Scientist: This site on a phage gp6-like head-tail connector protein mixes greasy side chains with charged ones, many of them acidic. How can a minibinder cover the former without burying the latter unpaired?

The target sequence is: MELYVTLEEVKKSIPGYVDYGKDDDRLTRLIKAAQSNLEKRLQRPLSDDGCLSDEGKLDEALRTAIIVKVATLYDTTSEISYARPYNTGIVEDLITPFIKFRGGSEV

The starting binder, of 88 residues, is: SLYNMAKVKIRKVGKNVLITVEYPKSLTEIQAKMIGVKAAIEFVKKNKNYENLIIPLYFEDEGISSLYLYPKGMDLEKVYEKLEKKDQ

Predicted structure:
């Protein structure tokens, strides 16, 4: 599975993260899980042309969605300002324009 | 001004507003964040139909160096003022 974000990008995006060198395997697994979850929601692989920018890189909104999803999955405590419905809404709103639909006449 | 030294893009993605700041090594991360927050302040003066502002900072071509989330109603002017003090 190709990864569209780096460990450094993820670590820098987690509030208050301190890198003791113990999370790399866990964070890598979370990136893979986040990407797989988003592909199921999108009904297409992240490699599809509809997910890519004009430069052939993953759209910045989708990259941001991966990072937010990983940060949410990493944080297991509710006293940090991650309201579960709020964080779910942010990711869903970022990916919605990229969801593959059967046609434009319904929903 | 700082805006001329960085590339700022604003996109509405669903109910989120994505404010991307690409900044060169001649700017600090604090200065890049100030640019993004100022763009957010100007955006919210004209636009009420959103739920969150998302400000990813991109250092050169190296990808996201920081990411900031501000829900609607955040006192962005106070955020900017605190950044100005740190930039001294």
């Amino acid at each position: 599975m190709e990864l569209y974000v780096t460990l450094e990008e993820v670590k820098k995006s987690i509030p208050g993260y301190v890198d003791y060198g113990k999370d790399d395997d866990r964070l890598t697994r979370l990136i893979k899980a986040a990407q797989s979850n988003l592909e199921k929601r999108l009904q297409r692989p992240l490699s599809d042309d509809g997910c890519l920018s004009d430069e052939g890189k993953l759209d910045e909104a989708l990259r941001t969605a991966i990072i937010v999803k990983v940060a949410t999955l990493y944080d297991t405590t509710s006293e940090i300002s991650y309201a579960r419905p709020y964080n779910t809404g942010i990711v869903e709103d970022l990916i919605t324009p990229f969801i593959k639909f059967r046609g434009g006449s319904e929903v | 001004s700082l805006y001329n030294m960085a590339k700022v893009k604003i996109r509405k993605v669903g109910k989120n507003v994505l404010i991307t700041v690409e900044y060169p090594k001649s700017l600090t991360e604090i200065q890049a964040k100030m640019i993004g927050v100022k763009a957010a302040i100007e955006f919210v003066k004209k636009n009420k139909n959103y739920e969150n502002l998302i400000i990813p900072l991109y250092f050169e071509d190296e990808g996201i160096s920081s990411l900031y989330l501000y829900p609607k109603g955040m006192d962005l002017e106070k955020v900017y003022e605190k950044l100005e003090k740190k930039d001294q």

Colleague: We can follow substitutions in the binder, building each variant on the best design so far. All structures and outcomes here come from computer prediction rather than measurement. The starting design has no reliable placement on the target, so its contacts are unknown.

Scientist: What does R11P/E22K do, in the binder's first and second strands?

Colleague: It scores below the start and also remains unplaced. Proline lacks a backbone NH and may disturb the strand, but there are no contacts to explain the result.

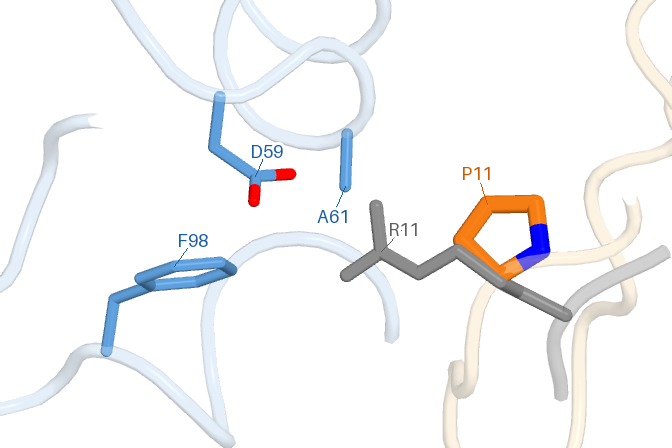
R11P near target Asp59, Ala61 and Phe98, with the old side chain gray, the new one orange and target residues blue. Only one of the repeated predictions is pictured each time, with dashes for its possible hydrogen bonds; some don't hold up in repeat predictions, and the text doesn't count them.

Scientist: And G14T/I64Y, in a loop and the fourth strand?

Colleague: That is a predicted loss, again without a dependable pose. Both substitutions add bulk, though neither can be singled out.

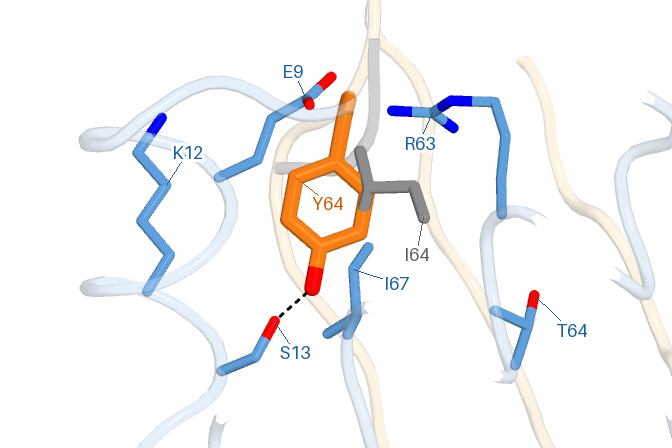
I64Y with target Glu9, Lys12, Ser13 and Arg63.

Scientist: How about K9Q/L18I/N52M, spread across the first three strands?

Colleague: The start still comes out ahead. The binder's position stays uncertain, and so does the reason.

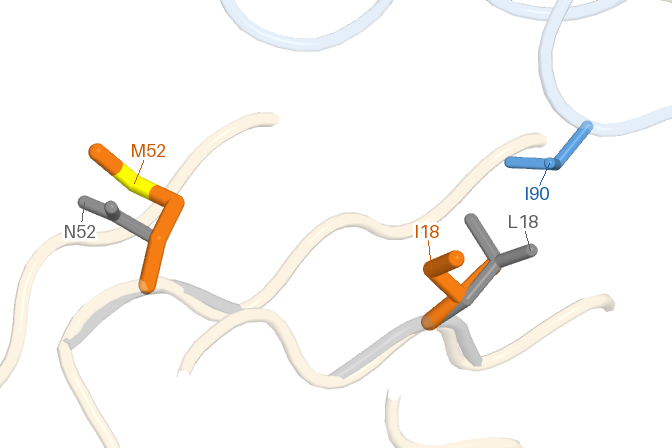
L18I and N52M with target Ile90, the old binder overlaid on the new pose.

Scientist: What of N16I/N52D/Y58L/L67F, in strands two to four?

Colleague: It scores below the start. Despite the added hydrophobic character, no trustworthy interface emerges to interpret.

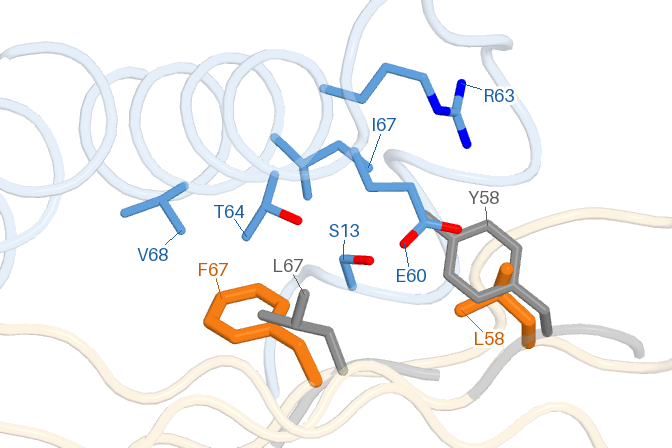
L67F and Y58L with target Ser13, Glu60, Arg63 and Thr64.

Scientist: Take E22N/E51L/I54V/L69I, which replaces glutamates in strand two and a loop, and alters aliphatic residues in strands three and four.

Colleague: This is a predicted gain and becomes the best design so far, with a defined pose. Binder Ile69 rests against target Ile90, Leu51 grazes target Asp93, and Val54 brushes target Thr64. Asn22 has no lasting contact. Shedding negative charge may suit this acidic surface, and β-branched isoleucine suits a strand, but the credit is shared.

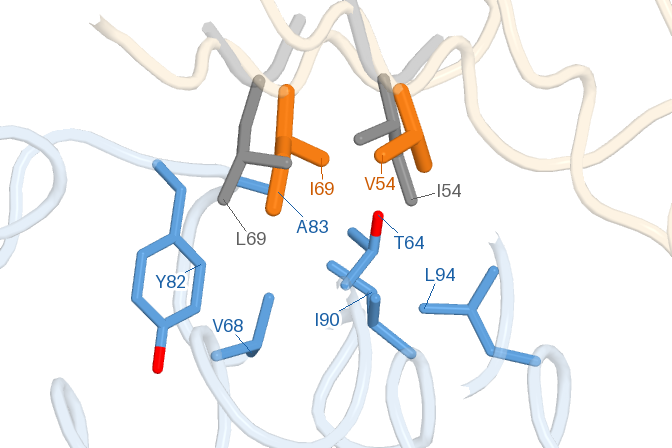
L69I and I54V with target Thr64, Val68, Ile90 and Leu94.

Scientist: Then L51E/N52Q/V54I/I69L? Besides the contacts just described, binder Asn52 lies against target Ile90.

Colleague: It scores far below the best design so far, and the pose becomes unreliable. This largely undoes the previous step. Returning an acid near target Asp93 while reshaping the cover over Ile90 could be responsible.

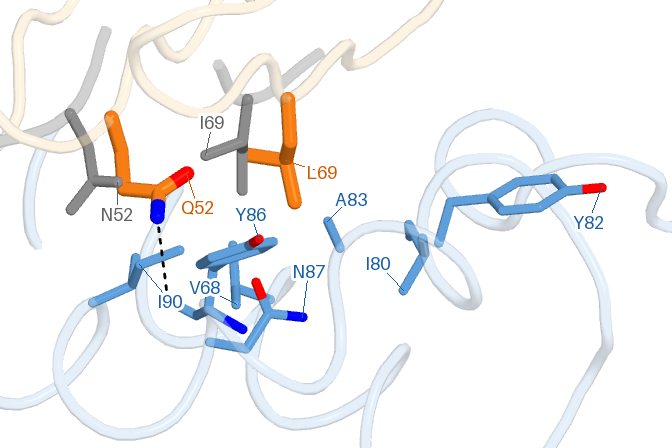
I69L and N52Q with target Val68, Tyr82, Tyr86 and Ile90.

Scientist: What about R11K/G14D/P56M/Y58S? Binder Arg11 forms a salt bridge with target Asp59, and Gly14 skims target Asp93 and Pro97. Pro56 brushes target Thr64, while Tyr58 leans on target Glu60 and hydrogen-bonds to Arg63.

Colleague: The predicted loss is large, with no firm placement left. Lysine keeps the charge but may not reproduce arginine's pairing geometry. The new aspartate could repel target Asp93, and serine gives up the ring's packing.

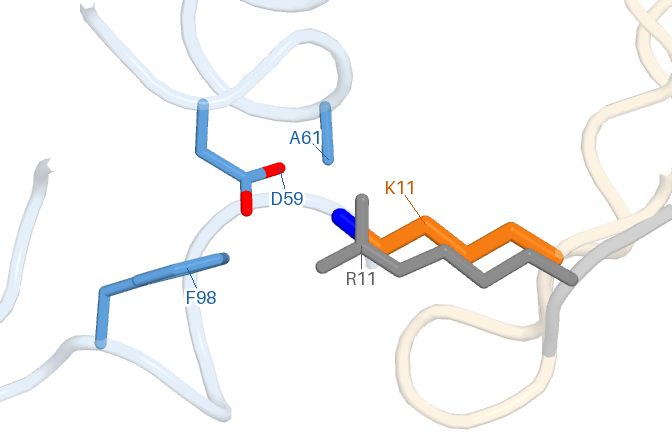
R11K with target Asp59, Ala61 and Phe98, the variant overlaid on the earlier pose.

Scientist: Consider V13F/V54I. Binder Val13, in the first strand, sits on target Ala61, Leu94 and Pro97, and Val54 only grazes target Thr64.

Colleague: It scores far above its parent and is carried forward. Phe13 keeps valine's partners and also reaches target Asp93, while Ile54 meets target Ile90. Binder Asn16 trades a hydrogen bond to the backbone of target Ile90 for one to Asp93, and now packs against Ile90. Binder Leu18 and Leu67 lose contact with target Glu60 and Thr64, respectively. The larger side chains probably fill the hydrophobic patch more completely, although their contributions aren't separated.

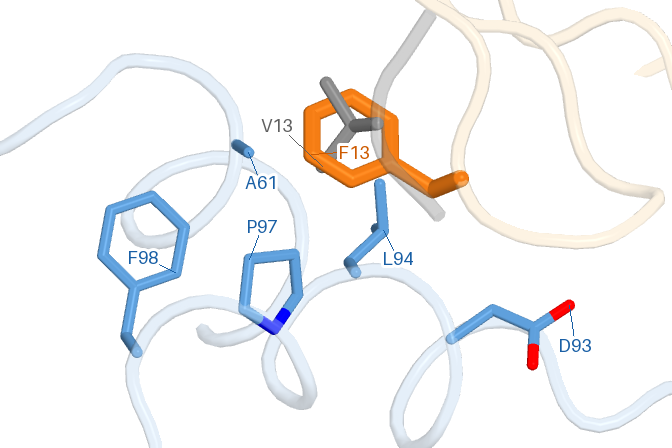
V13F with target Ala61, Asp93, Leu94, Pro97 and Phe98.

Scientist: How does G14K/N52L/P56T fare? Binder Gly14 and Pro56 lightly touch target Asp93 and Thr64, respectively, and Asn52 rests on target Ile90.

Colleague: It falls far below the best design so far. Lys14 now presses on target Asp93, while Leu52 and Thr56 keep the old partners, so the contacts don't explain the drop. Glycine and proline may matter for backbone shape.

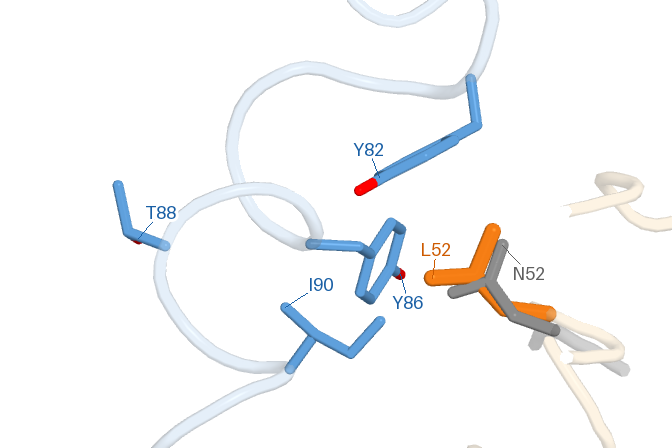
N52L with target Tyr82, Tyr86, Thr88 and Ile90.

Scientist: And P56E/I64Y? Binder Pro56 is at the edge of target Thr64, and Ile64 makes a backbone hydrogen bond to target Glu9.

Colleague: A large predicted loss results. Tyr64 lies against target Glu8 and Glu9 without that bond, and Glu56 grazes target Glu60 and Thr64. Binder Glu29 gains a salt bridge to target Lys12, and binder Ser65 and Leu67 gain backbone hydrogen bonds to target Glu9 and Ser13. However, binder Ile54 leaves target Ile90. The new polar links may not repay that lost packing and an acid placed beside an acid.

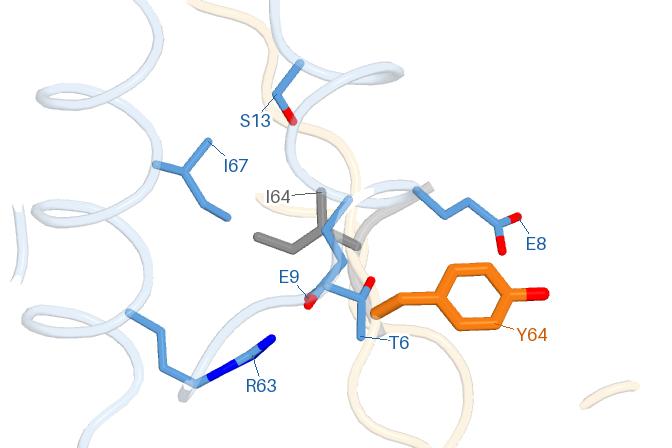
I64Y with target Glu8, Glu9, Ser13 and Arg63.

Scientist: What happens with Y58A/I69A? Binder Tyr58 hydrogen-bonds to target Arg63, and Ile69 covers target Ile90.

Colleague: The variant scores far below the best design so far. Neither alanine holds a contact, presumably because a methyl group cannot reach. Which truncation costs more is unresolved.

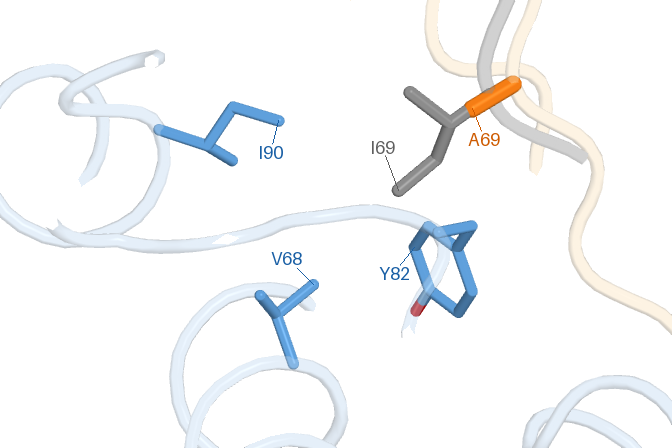
I69A with target Val68, Tyr82 and Ile90.

Scientist: What of F13V/N16F/N52F/E60K? Binder Phe13 occupies the patch around target Leu94, Asn16 bonds to target Asp93, and both asparagines touch target Ile90. The binder's own Glu60, in a loop, has no persistent partner.

Colleague: The prediction is a heavy loss, and the pose is no longer credible. Shrinking position 13, removing a hydrogen bond and crowding target Ile90 with rings are all plausible causes.

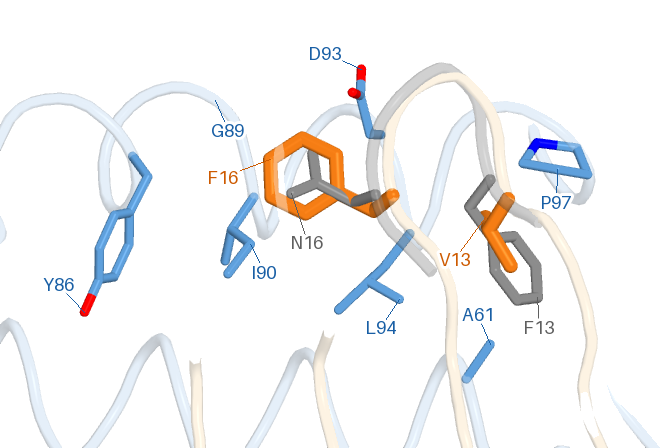
F13V and N16F with target Ala61, Ile90, Asp93, Leu94 and Pro97.

Scientist: How about N22E/Y58L/I64L? Binder Asn22 skims target Glu60, Tyr58 bonds to target Arg63, and Ile64 has its backbone bond to target Glu9.

Colleague: It scores above the best design so far and takes its place. Leu64 keeps the backbone bond and adds packing against target Glu9, Lys12 and Ser13. Leu58 rests on target Glu60, and Glu22 makes no stable contact. Leucine may fit well against the carbon-rich stems of these charged residues. The tyrosine's hydrogen bond appears dispensable here, as does the earlier removal of the charge at binder position 22.

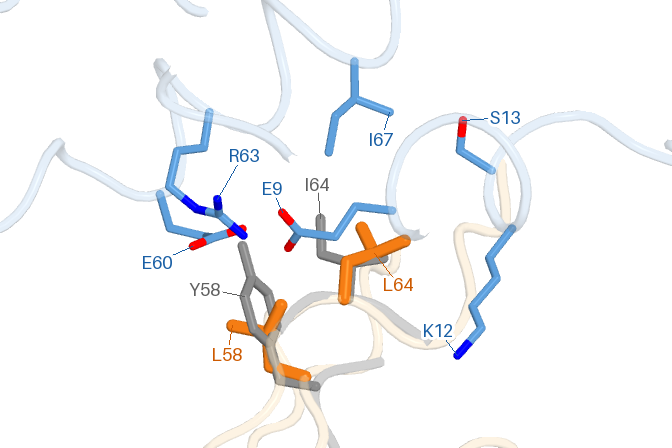
I64L and Y58L with target Glu9, Lys12, Ser13, Glu60 and Arg63.

Scientist: And G14H/P56S/S66W? Binder Gly14, Pro56 and Ser66 make only glancing contact with target Asp93, Thr64 and Lys12, respectively.

Colleague: That brings a predicted loss. His14 settles on target Asp93 and Trp66 on target Lys12, while Ser56 loses touch. Binder Glu29 pairs with target Lys12, and binder Ser65 bonds to target Glu9 and Arg63, but Leu64's backbone bond disappears. The added bulk may shift the fourth strand into a less favorable position.

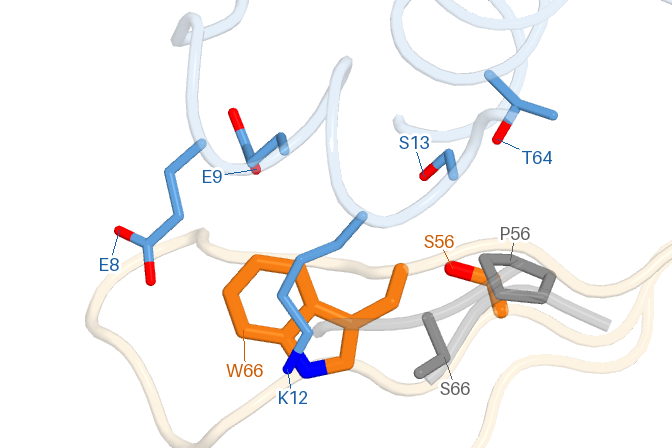
S66W and P56S with target Glu9, Lys12, Ser13 and Thr64.

Scientist: What does R11I/F13H/L67Y do? Binder Arg11 pairs with target Asp59, Phe13 covers the Leu94 patch, and Leu67 lies on target Ser13.

Colleague: It lands far below the best design so far, with no convincing placement. Isoleucine cannot form the salt bridge, and histidine is probably too polar for that patch. Tyrosine's part is unclear.

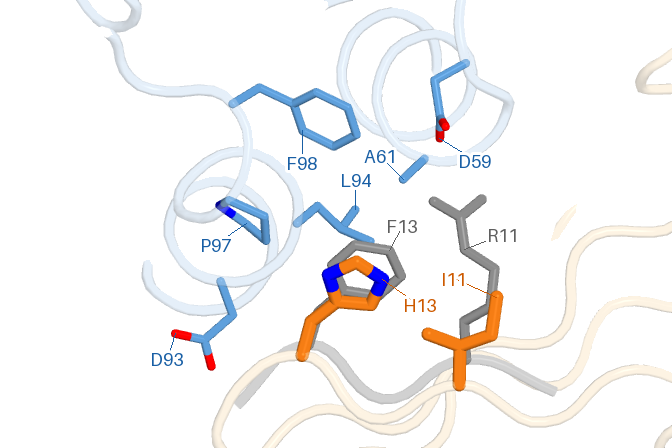
F13H and R11I with target Asp59, Ala61, Leu94 and Pro97.

Scientist: Suppose R11N/F13L replaces that same salt-bridging arginine and packing ring.

Colleague: The predicted loss is large, and the pose is again uncertain. Leucine stays hydrophobic but lacks the broad face, and asparagine is short and neutral. This suggests that at least one of the two original residues is important.

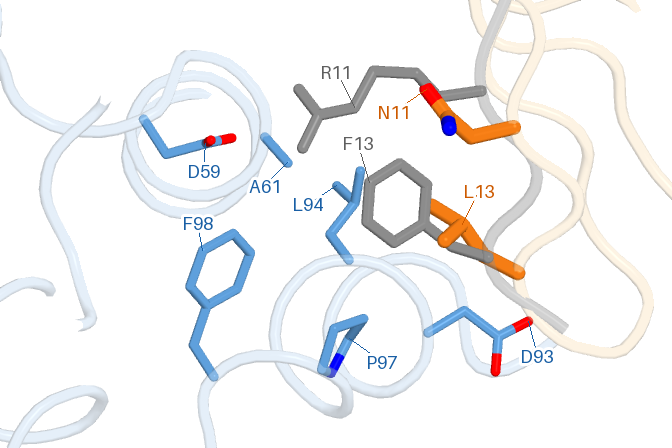
F13L and R11N with target Asp59, Ala61, Leu94 and Pro97.

Scientist: How does F13V/L51E/N52V/L64I compare? Binder Phe13 is on its patch, Leu51 now brushes target Thr88, Asn52 meets target Ile90, and Leu64 spans target Glu9, Lys12 and Ser13.

Colleague: It scores far below the best design so far and cannot be placed reliably. Val13 and Ile64 both allowed a pose earlier, so the combination, including the added acid and the loss of Asn52, may be what matters.

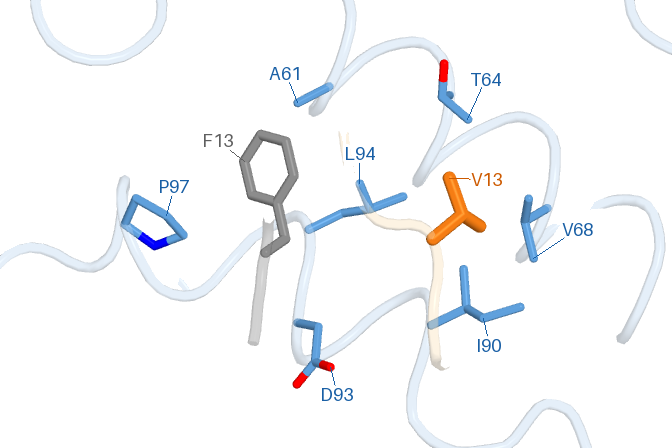
F13V with target Ala61, Ile90, Leu94 and Pro97, the variant superimposed on the earlier pose.

Scientist: What about R11N/L18E/L58Y/L64F? Binder Arg11 pairs with target Asp59, Leu18 sits on target Ala61 and Thr64, Leu58 on target Glu60, and Leu64 along target Glu9 to Ser13.

Colleague: A steep predicted loss follows, leaving the pose in doubt. Beyond removing the salt bridge, this may bury a carboxylate where leucine was. The ring at binder position 64 may also fit poorly.

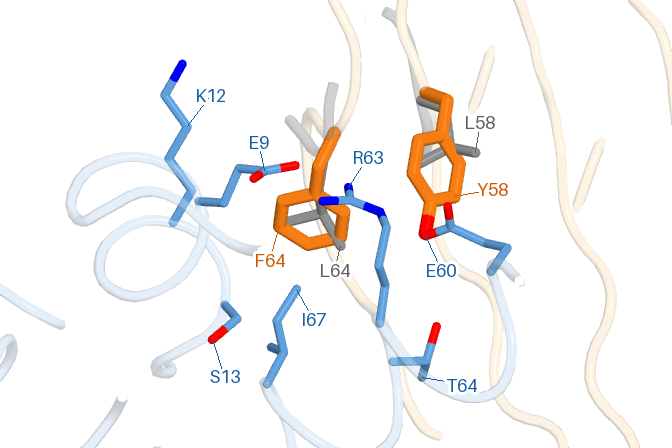
L64F and L58Y with target Glu9, Lys12, Ser13 and Glu60, the variant superimposed on the earlier pose.

Scientist: And N16F/L58K? Binder Asn16 touches target Ile90 and hydrogen-bonds to Asp93, while Leu58 rests on target Glu60.

Colleague: It scores far below the best design so far, without a dependable pose. Phenylalanine cannot supply the amide's hydrogen bond. Lysine might seem suited to a neighboring glutamate, but any benefit it brings does not rescue this pair.

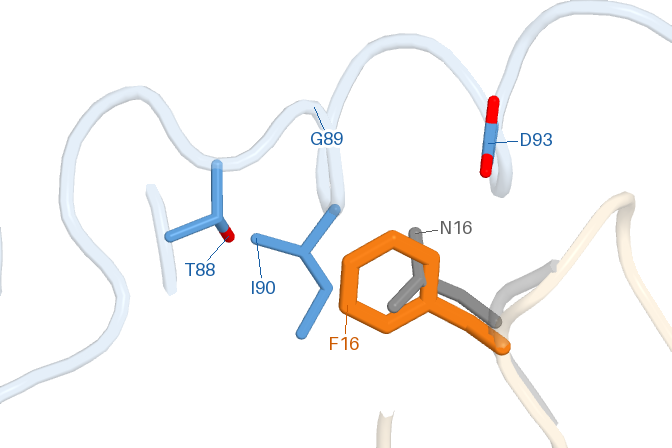
N16F with target Thr88, Gly89, Ile90 and Asp93.

Scientist: Which design is best overall?

Colleague: The one reached with N22E/Y58L/I64L. It scores far above the start and has a confidently predicted interface. Its net substitutions are V13F/E51L/Y58L/I64L/L69I, since positions 22 and 54 return to their original residues.

Its sequence is: SLYNMAKVKIRKFGKNVLITVEYPKSLTEIQAKMIGVKAAIEFVKKNKNYLNLIIPLLFEDEGLSSLYIYPKGMDLEKVYEKLEKKDQ

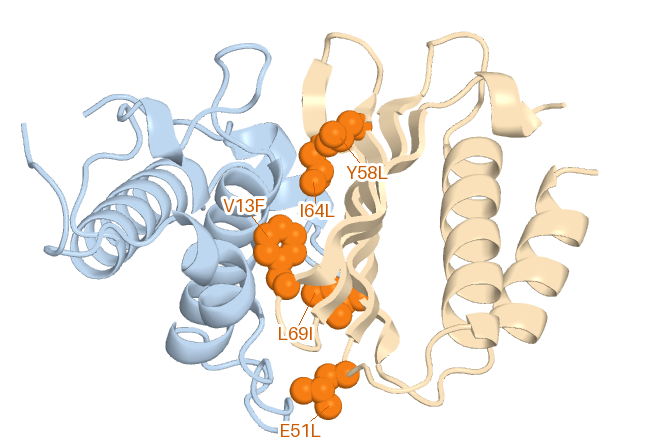
The final complex, with the target pale blue, the binder pale orange and side chains that differ from the start as orange spheres.

Scientist: So what does this target want from a binder?

Colleague: The predictions favor a sheet with fitted hydrophobic side chains and a few well-placed polar partners. Binder Phe13 offers an aromatic face to target Ala61, Asp93, Leu94 and Pro97. Aliphatic Ile54 and Ile69, with the small amide of Asn52, surround target Ile90. Binder Arg11 supplies a positive charge for target Asp59, and Asn16 a hydrogen bond for target Asp93.

Leucines provide the remaining cover: binder Leu18 on target Ala61 and Thr64, Leu58 on target Glu60, Leu67 on target Ser13, and Leu64 on target Glu9, Lys12 and Ser13, with its backbone bonded to Glu9.

Because substitutions come in groups, the individual preferences are inferences. The predictions disfavor shrinking the main packing residues, adding acids near the target's acids, putting rings at binder positions 16 or 64, and replacing binder Arg11, Gly14, Asn52 or Pro56.